Student: The target is a TetR family transcriptional regulator from Actinomycetes: MVRASELLTQDEVGLLTRALLEWGGPAHCSDQLAVGMGFGGTQDLLDQGRRLRNALREDAPLNAADWARTLLATEIVFVSDLAGSGVEWSTTTGRDDEATIRMLRVIQRKLARTVSRYYGKRPSE

The starting nanobody is: QLQLVESGGGLVQAGGSMRLSCAASRNIADSSVGWHRQAPGKQRELVAKIYGDKTGYADSVKGRFTISRDNTKNTVYLQMNSLKVEDTAVYYCAADDLEQFEWYWGQGTQVTVSS

The two are predicted to dock like this:
């Protein structure tokens, strides 16, 4: 179990919590996509998303599966024009796209060991 | 909790105009607010959004719909011009609340565009 404050800055936590919030508003998720991200379906994405963003805001410890689902949901909601905010990210969140991708790259590296069992080991790396 | 009430819907002929209102139970000046619509048998879609001075629109309504807000009335508007039959839907407003960290939704208002 790892707390956000052990790995991430407050701004980085803010990005994760905002991204999880977007799934309850403008973003679209099918049951199949939610399962692909590690949830039990669309309703579970919303319920677990609420639990996860509250835990992040309170600096509560999260397990590796929680971190992996949080990261993947953040990546998809930011990047995807089909399911997520896509090109409309700055309008719904007020966050700049270029700054967001830079911060997300940093978050990915900081979380790499925490989520590694869910992403597999790359050959020849 | 934040309550949102849509009004202004009804029946209108194609080519006509209509203005929807979304009244909030408290200040939403710092909220991200969106108008969504759901036609029968289709998924709900975001139509227009506003956050601060930034606005955004779905391609299907761009140039015809305008979102605006009056913060003194805690109200967000959707001006719909050059209405088409395919604009027929239930229109919902949604706003985030960054203190509760939740999205809140109105109950919707029906817009019906007849040919």
């Amino acid at each position: 179990m790892v707390r956000a404050s052990e790995l991430l800055t407050q701004d980085e936590v803010g990005l994760l919590t905002r991204a999880l919030l977007e799934w309850g508003g403008p973003a679209h998720c099918s049951d199949q996509l939610a399962v692909g991200m590690g949830f039990g379906g669309t309703q579970d994405l919303l319920d677990q998303g609420r639990r996860l963003r509250n835990a992040l805001r309170e600096d509560a410890p999260l397990n590796a599966a929680d971190w992996a689902r949080t990261l993947l949901a953040t990546e998809i909601v930011f990047v995807s024009d089909l399911a997520g905010s896509g090109v409309e990210w700055s309008t719904t969140t007020g966050r700049d796209d270029e700054a967001t991708i830079r911060m997300l790259r940093v978050i990915q590296r900081k979380l790499a060991r925490t989520v590694s069992r869910y992403y597999g080991k790359r050959p020849s790396e | 909790q934040l309550q949102l009430v849509e009004s202004g819907g009804g029946l209108v002929q194609a080519g006509g105009s209509m203005r929807l209102s979304c009244a909030a139970s408290r200040n939403i000046a710092d909220s991200s607010v969106g108008w969504h619509r759901q036609a029968p048998g289709k998924q709900r879609e975001l139509v227009a959004k506003i956050y601060g001075d930034k606005t955004g629109y779905a391609d299907s309504v761009k140039g015809r719909f305008t979102i605006s807000r009056d913060n003194t009335k805690n109200t967000v508007y959707l001006q719909m011009n050059s209405l088409k039959v395919e604009d027929t839907a239930v229109y919902y407003c949604a706003a985030d609340d960054l203190e509760q960290f939740e999205w809140y939704w109105g109950q919707g208002t029906q817009v019906t565009v007849s040919s």

Where do they meet?

Tutor: Numbering each chain sequentially, the nanobody's CDR3 loop meets target Arg18, the stretch from Leu21 to Pro26, and helical Arg50, Arg53 and Arg57. CDR1 and CDR2 face target Thr91 to Gly94. These structures, and every change in binding, are predictions rather than measurements.

Student: What does arginine in place of Tyr51 do?

Tutor: The modelled interface improves. This CDR2 arginine keeps tyrosine's contacts with target Thr93 and Gly94 and adds Thr91. Its flexible reach may outweigh the like charge of nearby target Arg18. This candidate becomes the reference, the design that edits build on and are judged against.

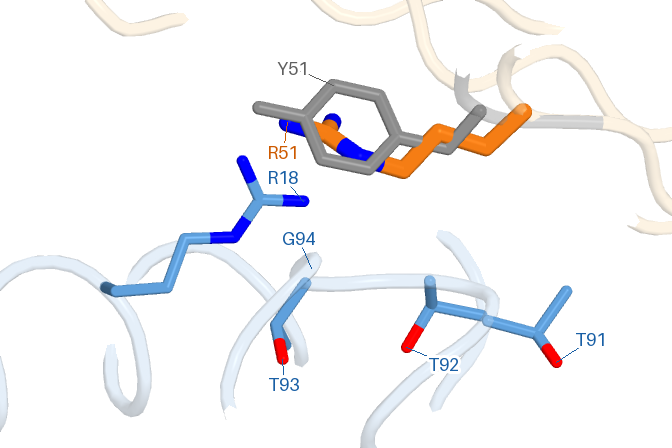
Arginine (orange) in place of Tyr51 (gray), with target Arg18 and Thr91 to Gly94 in blue. Dashes in these pictures mark polar contacts in a single prediction; the description keeps to bonds found in a majority of the models.

Student: And tyrosine back in place of Arg51, with glutamine in place of Phe101?

Tutor: The modelled interface deteriorates. In CDR3, glutamine retains a backbone hydrogen bond to target Arg53 but loses the ring's packing against Thr17, Arg18, Leu21, Arg53 and Arg57. Position 51 also loses target Thr91, so either edit could contribute.

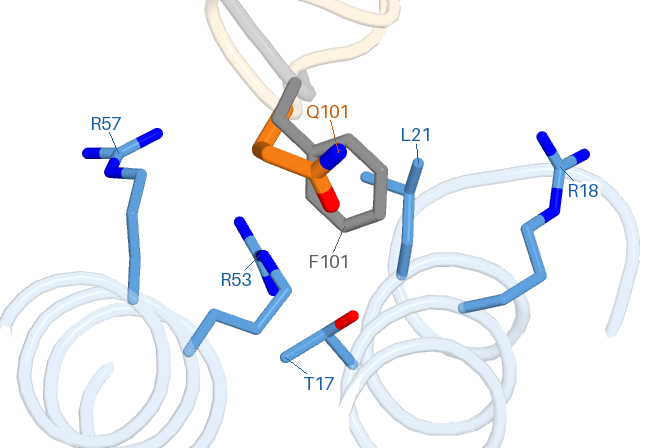
Glutamine in place of Phe101, with target Thr17, Leu21, Arg53 and Arg57.

Student: What about leucine in place of Lys49 and glycine in place of Glu99?

Tutor: Together they improve the modelled interface, and both enter the reference. In CDR2, Leu49 gives up a salt bridge to target Glu88, keeps Thr91 and Thr92, and reaches Pro26, a plausible nonpolar partner. Position 99 only grazes target Arg57 either way. The credit cannot be divided.

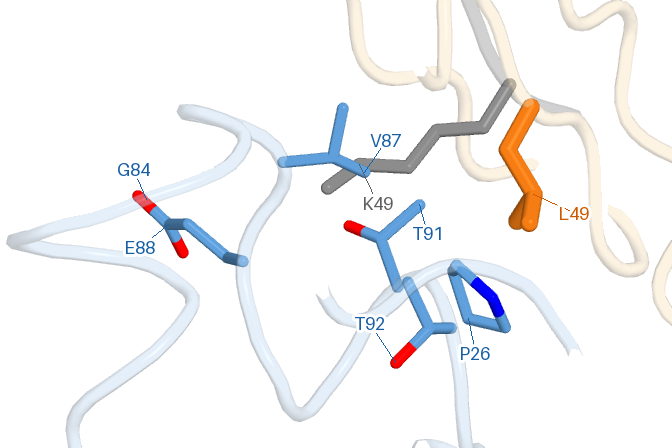
Leucine in place of Lys49, with target Pro26, Glu88, Thr91 and Thr92.

Student: Threonine in place of Lys54?

Tutor: The modelled interface holds steady. Either CDR2 side chain rests against target Thr91, suggesting that lysine's charge matters little here. The reference keeps Lys54.

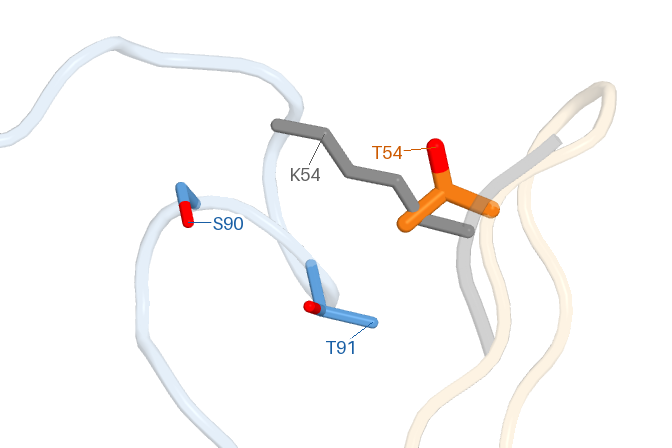
Threonine in place of Lys54, with target Ser90 and Thr91.

Student: How do asparagine in place of Thr55 and leucine in place of Phe101 fare?

Tutor: This candidate improves the modelled interface and becomes the reference. Leu101 trades the ring's contacts with target Thr17 and Leu21 for packing against Arg53, while keeping Arg57. Leucine may suit the arginines' hydrocarbon stems. Position 55 in CDR2 just brushes target Thr91 before and after, though it could still contribute.

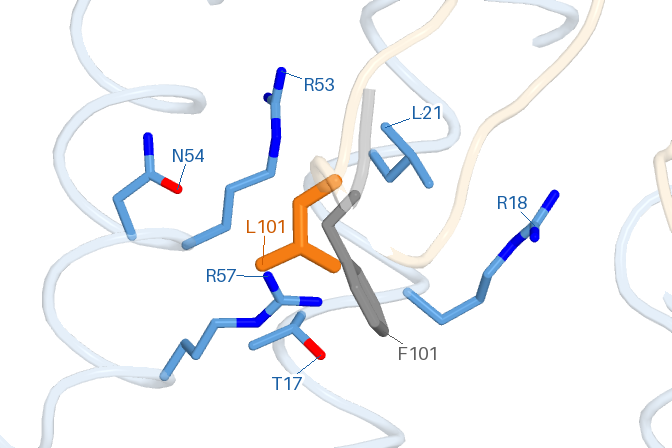
Leucine in place of Phe101, with target Leu21, Arg53 and Arg57.

Student: Threonine in place of Leu49?

Tutor: Little changes in the modelled interface, so Leu49 stays. Threonine still meets target Thr91 and Thr92 and adds Val87, perhaps offsetting contacts lost by the nanobody's framework.

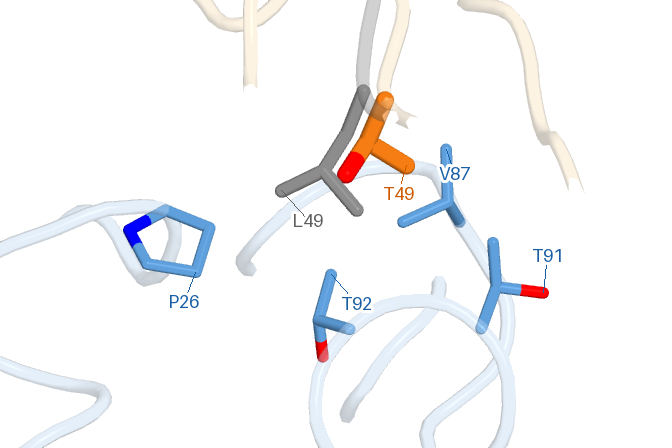
Threonine in place of Leu49, with target Val87, Thr91 and Thr92.

Student: What happens with alanine in place of Arg51?

Tutor: The modelled interface deteriorates. In the reference, Arg51 lies against target Thr93 and Gly94 and hydrogen-bonds to the Thr93 backbone. Alanine loses all this, presumably because it is too short and has no side-chain donor.

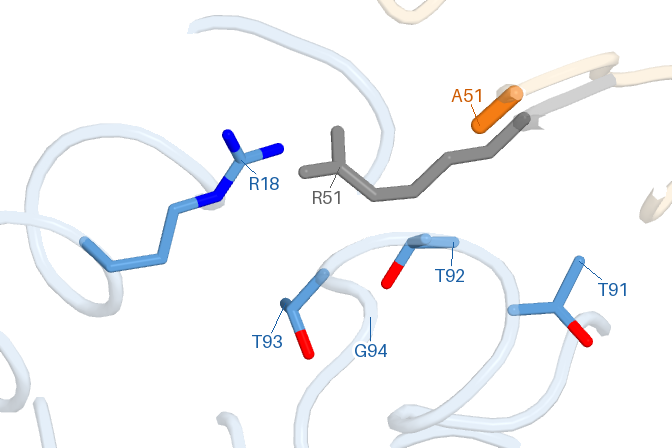
Alanine in place of Arg51, with target Thr91 to Gly94.

Student: Tryptophan in place of Gly56, with methionine in place of Asp96?

Tutor: That pair makes the modelled interface deteriorate sharply. Trp56 in CDR2 gains contact with target Gly86 and Val87, and Met96 in CDR3 with Leu21. However, Asp96's salt bridge to target Arg18 disappears, as does Arg51's hydrogen bond. Added packing seems a poor exchange for these polar links.

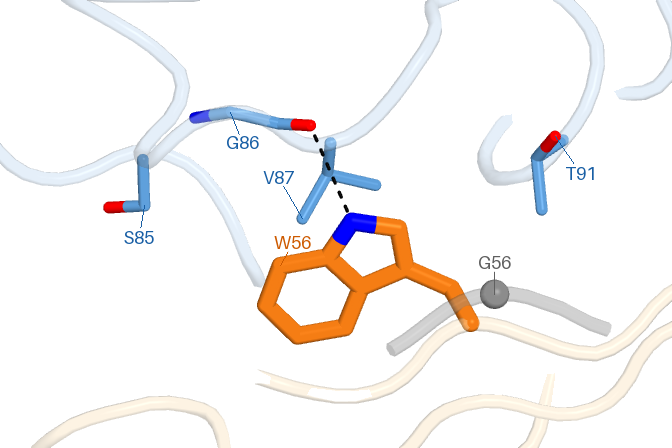
Tryptophan in place of Gly56, with target Gly86, Val87 and Thr91.

Student: And histidine in place of Ser32, with tyrosine in place of Leu101?

Tutor: There is a large deterioration in the modelled interface. His32 in CDR1 keeps serine's hydrogen bond to the target's Thr92 backbone and adds one to Arg18. Tyr101 swaps packing against target Arg53 for Thr17, and nanobody Leu46 and Leu49 lose contacts. These mixed changes do not readily explain so large a drop.

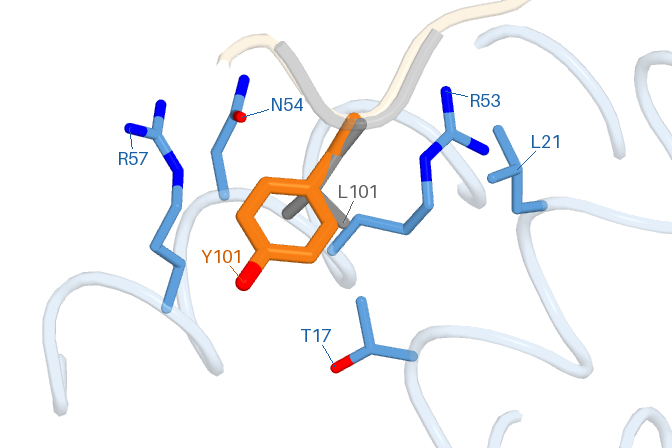
Tyrosine in place of Leu101, with target Thr17, Arg53 and Arg57.

Student: Asparagine in place of Arg51, plus tryptophan in place of Gly99?

Tutor: The modelled interface is about the same, and the reference stands. Asn51 leaves target Thr93 and Gly94 but hydrogen-bonds to the Thr91 backbone, which may compensate. Position 99 bonds to target Arg57 through its backbone, whichever side chain it carries.

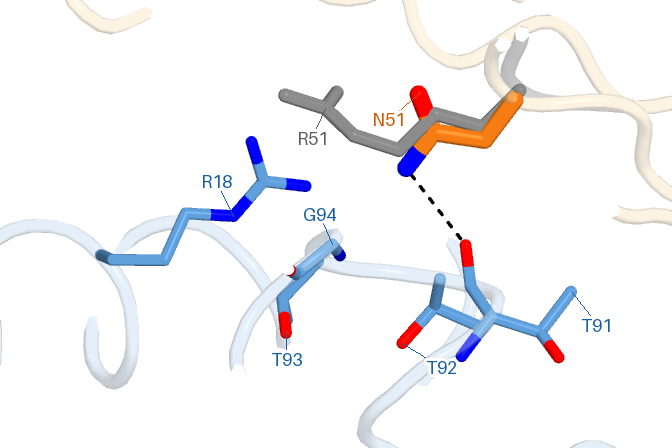
Asparagine in place of Arg51, with target Thr91 to Gly94.

Student: What of histidine in place of Arg51 and serine in place of Trp103?

Tutor: The modelled interface deteriorates greatly. Trp103 in CDR3 covers target Leu21, Gly24, Gly25 and Pro26 and hydrogen-bonds to the Leu21 backbone, whereas serine hardly reaches this patch. His51 still bonds to the target backbone, at Thr91 and Thr92, so the missing tryptophan is the likelier cause, though it is not isolated.

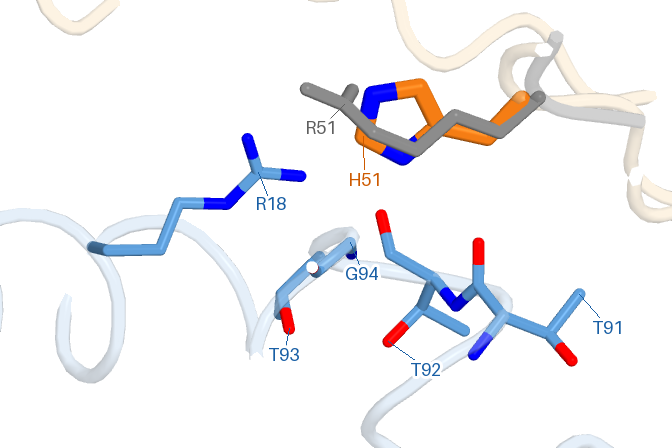
Histidine in place of Arg51, with target Thr91 to Gly94.

Student: Leucine in place of Gly56, with valine in place of Leu101?

Tutor: With these, the modelled interface deteriorates. Leu56 settles against target Thr91, but Val101 loses leucine's packing against Arg53 and Arg57 and its backbone hydrogen bond. Valine may be too short, and bulk at 56 may also cost something.

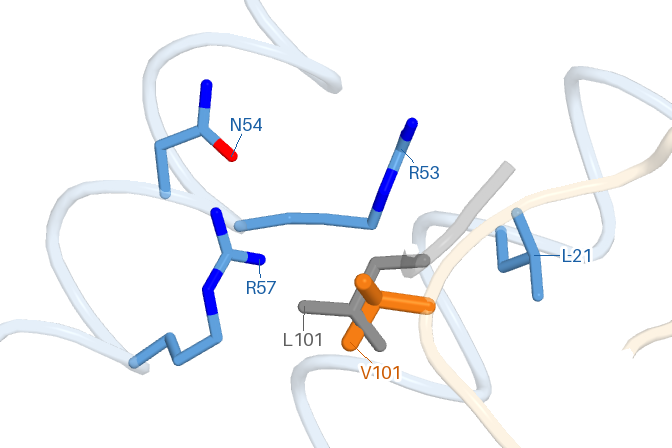
Valine in place of Leu101, with target Leu21, Arg53 and Arg57.

Student: How about tyrosine in place of Arg51 and glutamine in place of Leu101?

Tutor: The modelled interface deteriorates steeply. Tyr51 preserves the packing but not the hydrogen bond to target Thr93. Gln101 bonds to target Thr17 and abandons Arg53 and Arg57, so two parts of the interface probably suffer at once.

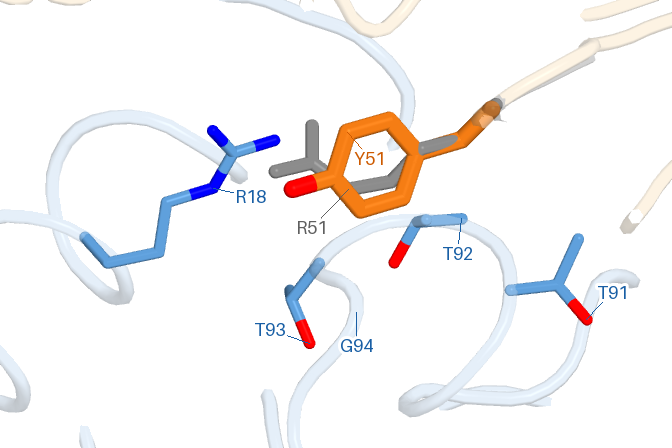
Tyrosine in place of Arg51, with target Thr91 to Gly94.

Student: Leucine in place of Ser32, with aspartate in place of Glu102?

Tutor: This candidate's modelled interface deteriorates. Asp102 in CDR3 retains the salt bridges to target Arg50 and Arg53. Leu32 touches target Thr92 but loses serine's hydrogen bond, a plausible cost, although the shorter acid may matter too.

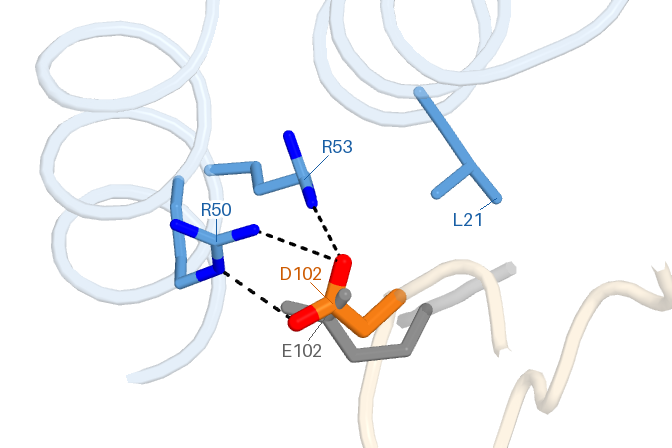
Aspartate in place of Glu102, with target Arg50 and Arg53.

Student: Tyrosine in place of Leu98?

Tutor: It leaves the modelled interface essentially unchanged, so Leu98 remains. This CDR3 position exchanges a backbone hydrogen bond to target Arg57 for packing against Arg18, apparently an even trade.

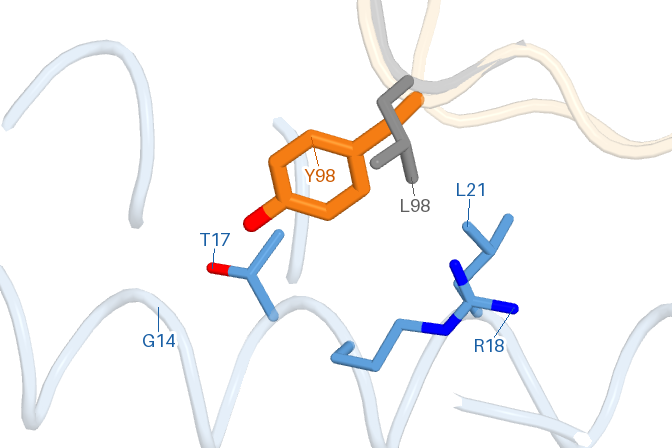
Tyrosine in place of Leu98, with target Thr17, Arg18 and Leu21.

Student: And tyrosine in place of Arg51, with tryptophan in place of Leu101?

Tutor: The modelled interface deteriorates. Trp101 spreads over target Thr17, Arg18, Leu21 and Arg57 but stops packing against Arg53, while Tyr51 lacks the bond to target Thr93. Broader coverage does not appear to repay those losses.

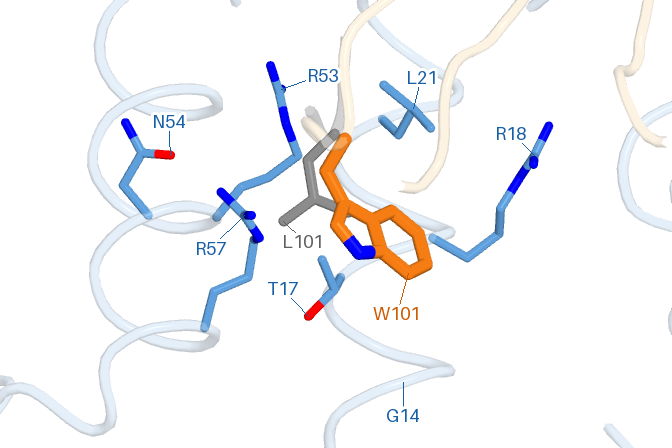
Tryptophan in place of Leu101, with target Thr17, Arg18, Leu21, Arg53 and Arg57.

Student: Which candidate ranks highest overall?

Tutor: The reference carrying Leu49, Arg51, Asn55, Gly99 and Leu101. Its modelled interface is confidently predicted and greatly improved over the start. Its sequence is: QLQLVESGGGLVQAGGSMRLSCAASRNIADSSVGWHRQAPGKQRELVALIRGDKNGYADSVKGRFTISRDNTKNTVYLQMNSLKVEDTAVYYCAADDLGQLEWYWGQGTQVTVSS

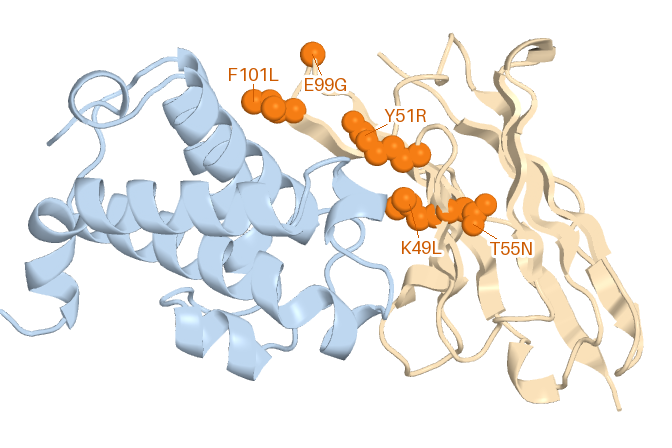
The whole final complex, with the target pale blue, the nanobody pale orange and side chains that differ from the start as orange spheres.

Student: So what does this target want from a binder?

Tutor: The predictions favor a CDR3 with a broad aromatic, Trp103, over target Leu21 to Pro26, and acids, Asp96 and Glu102, facing target Arg18, Arg50 and Arg53. At 101 they favor leucine against target Arg53 and Arg57. These preferences all rest on paired edits.

Along target Thr91 to Gly94, they favor side chains that hydrogen-bond to the backbone: a small serine at 32, and arginine or perhaps asparagine at 51. Leucine or threonine serves at 49, while framework Gln43 and Leu46 extend the interface around target His28 and Cys29.

They disfavor alanine or tyrosine at 51. Candidates also rank lower when they lose Asp96 or Trp103, add bulk at 32 or 56, or put valine, glutamine or an aromatic at 101.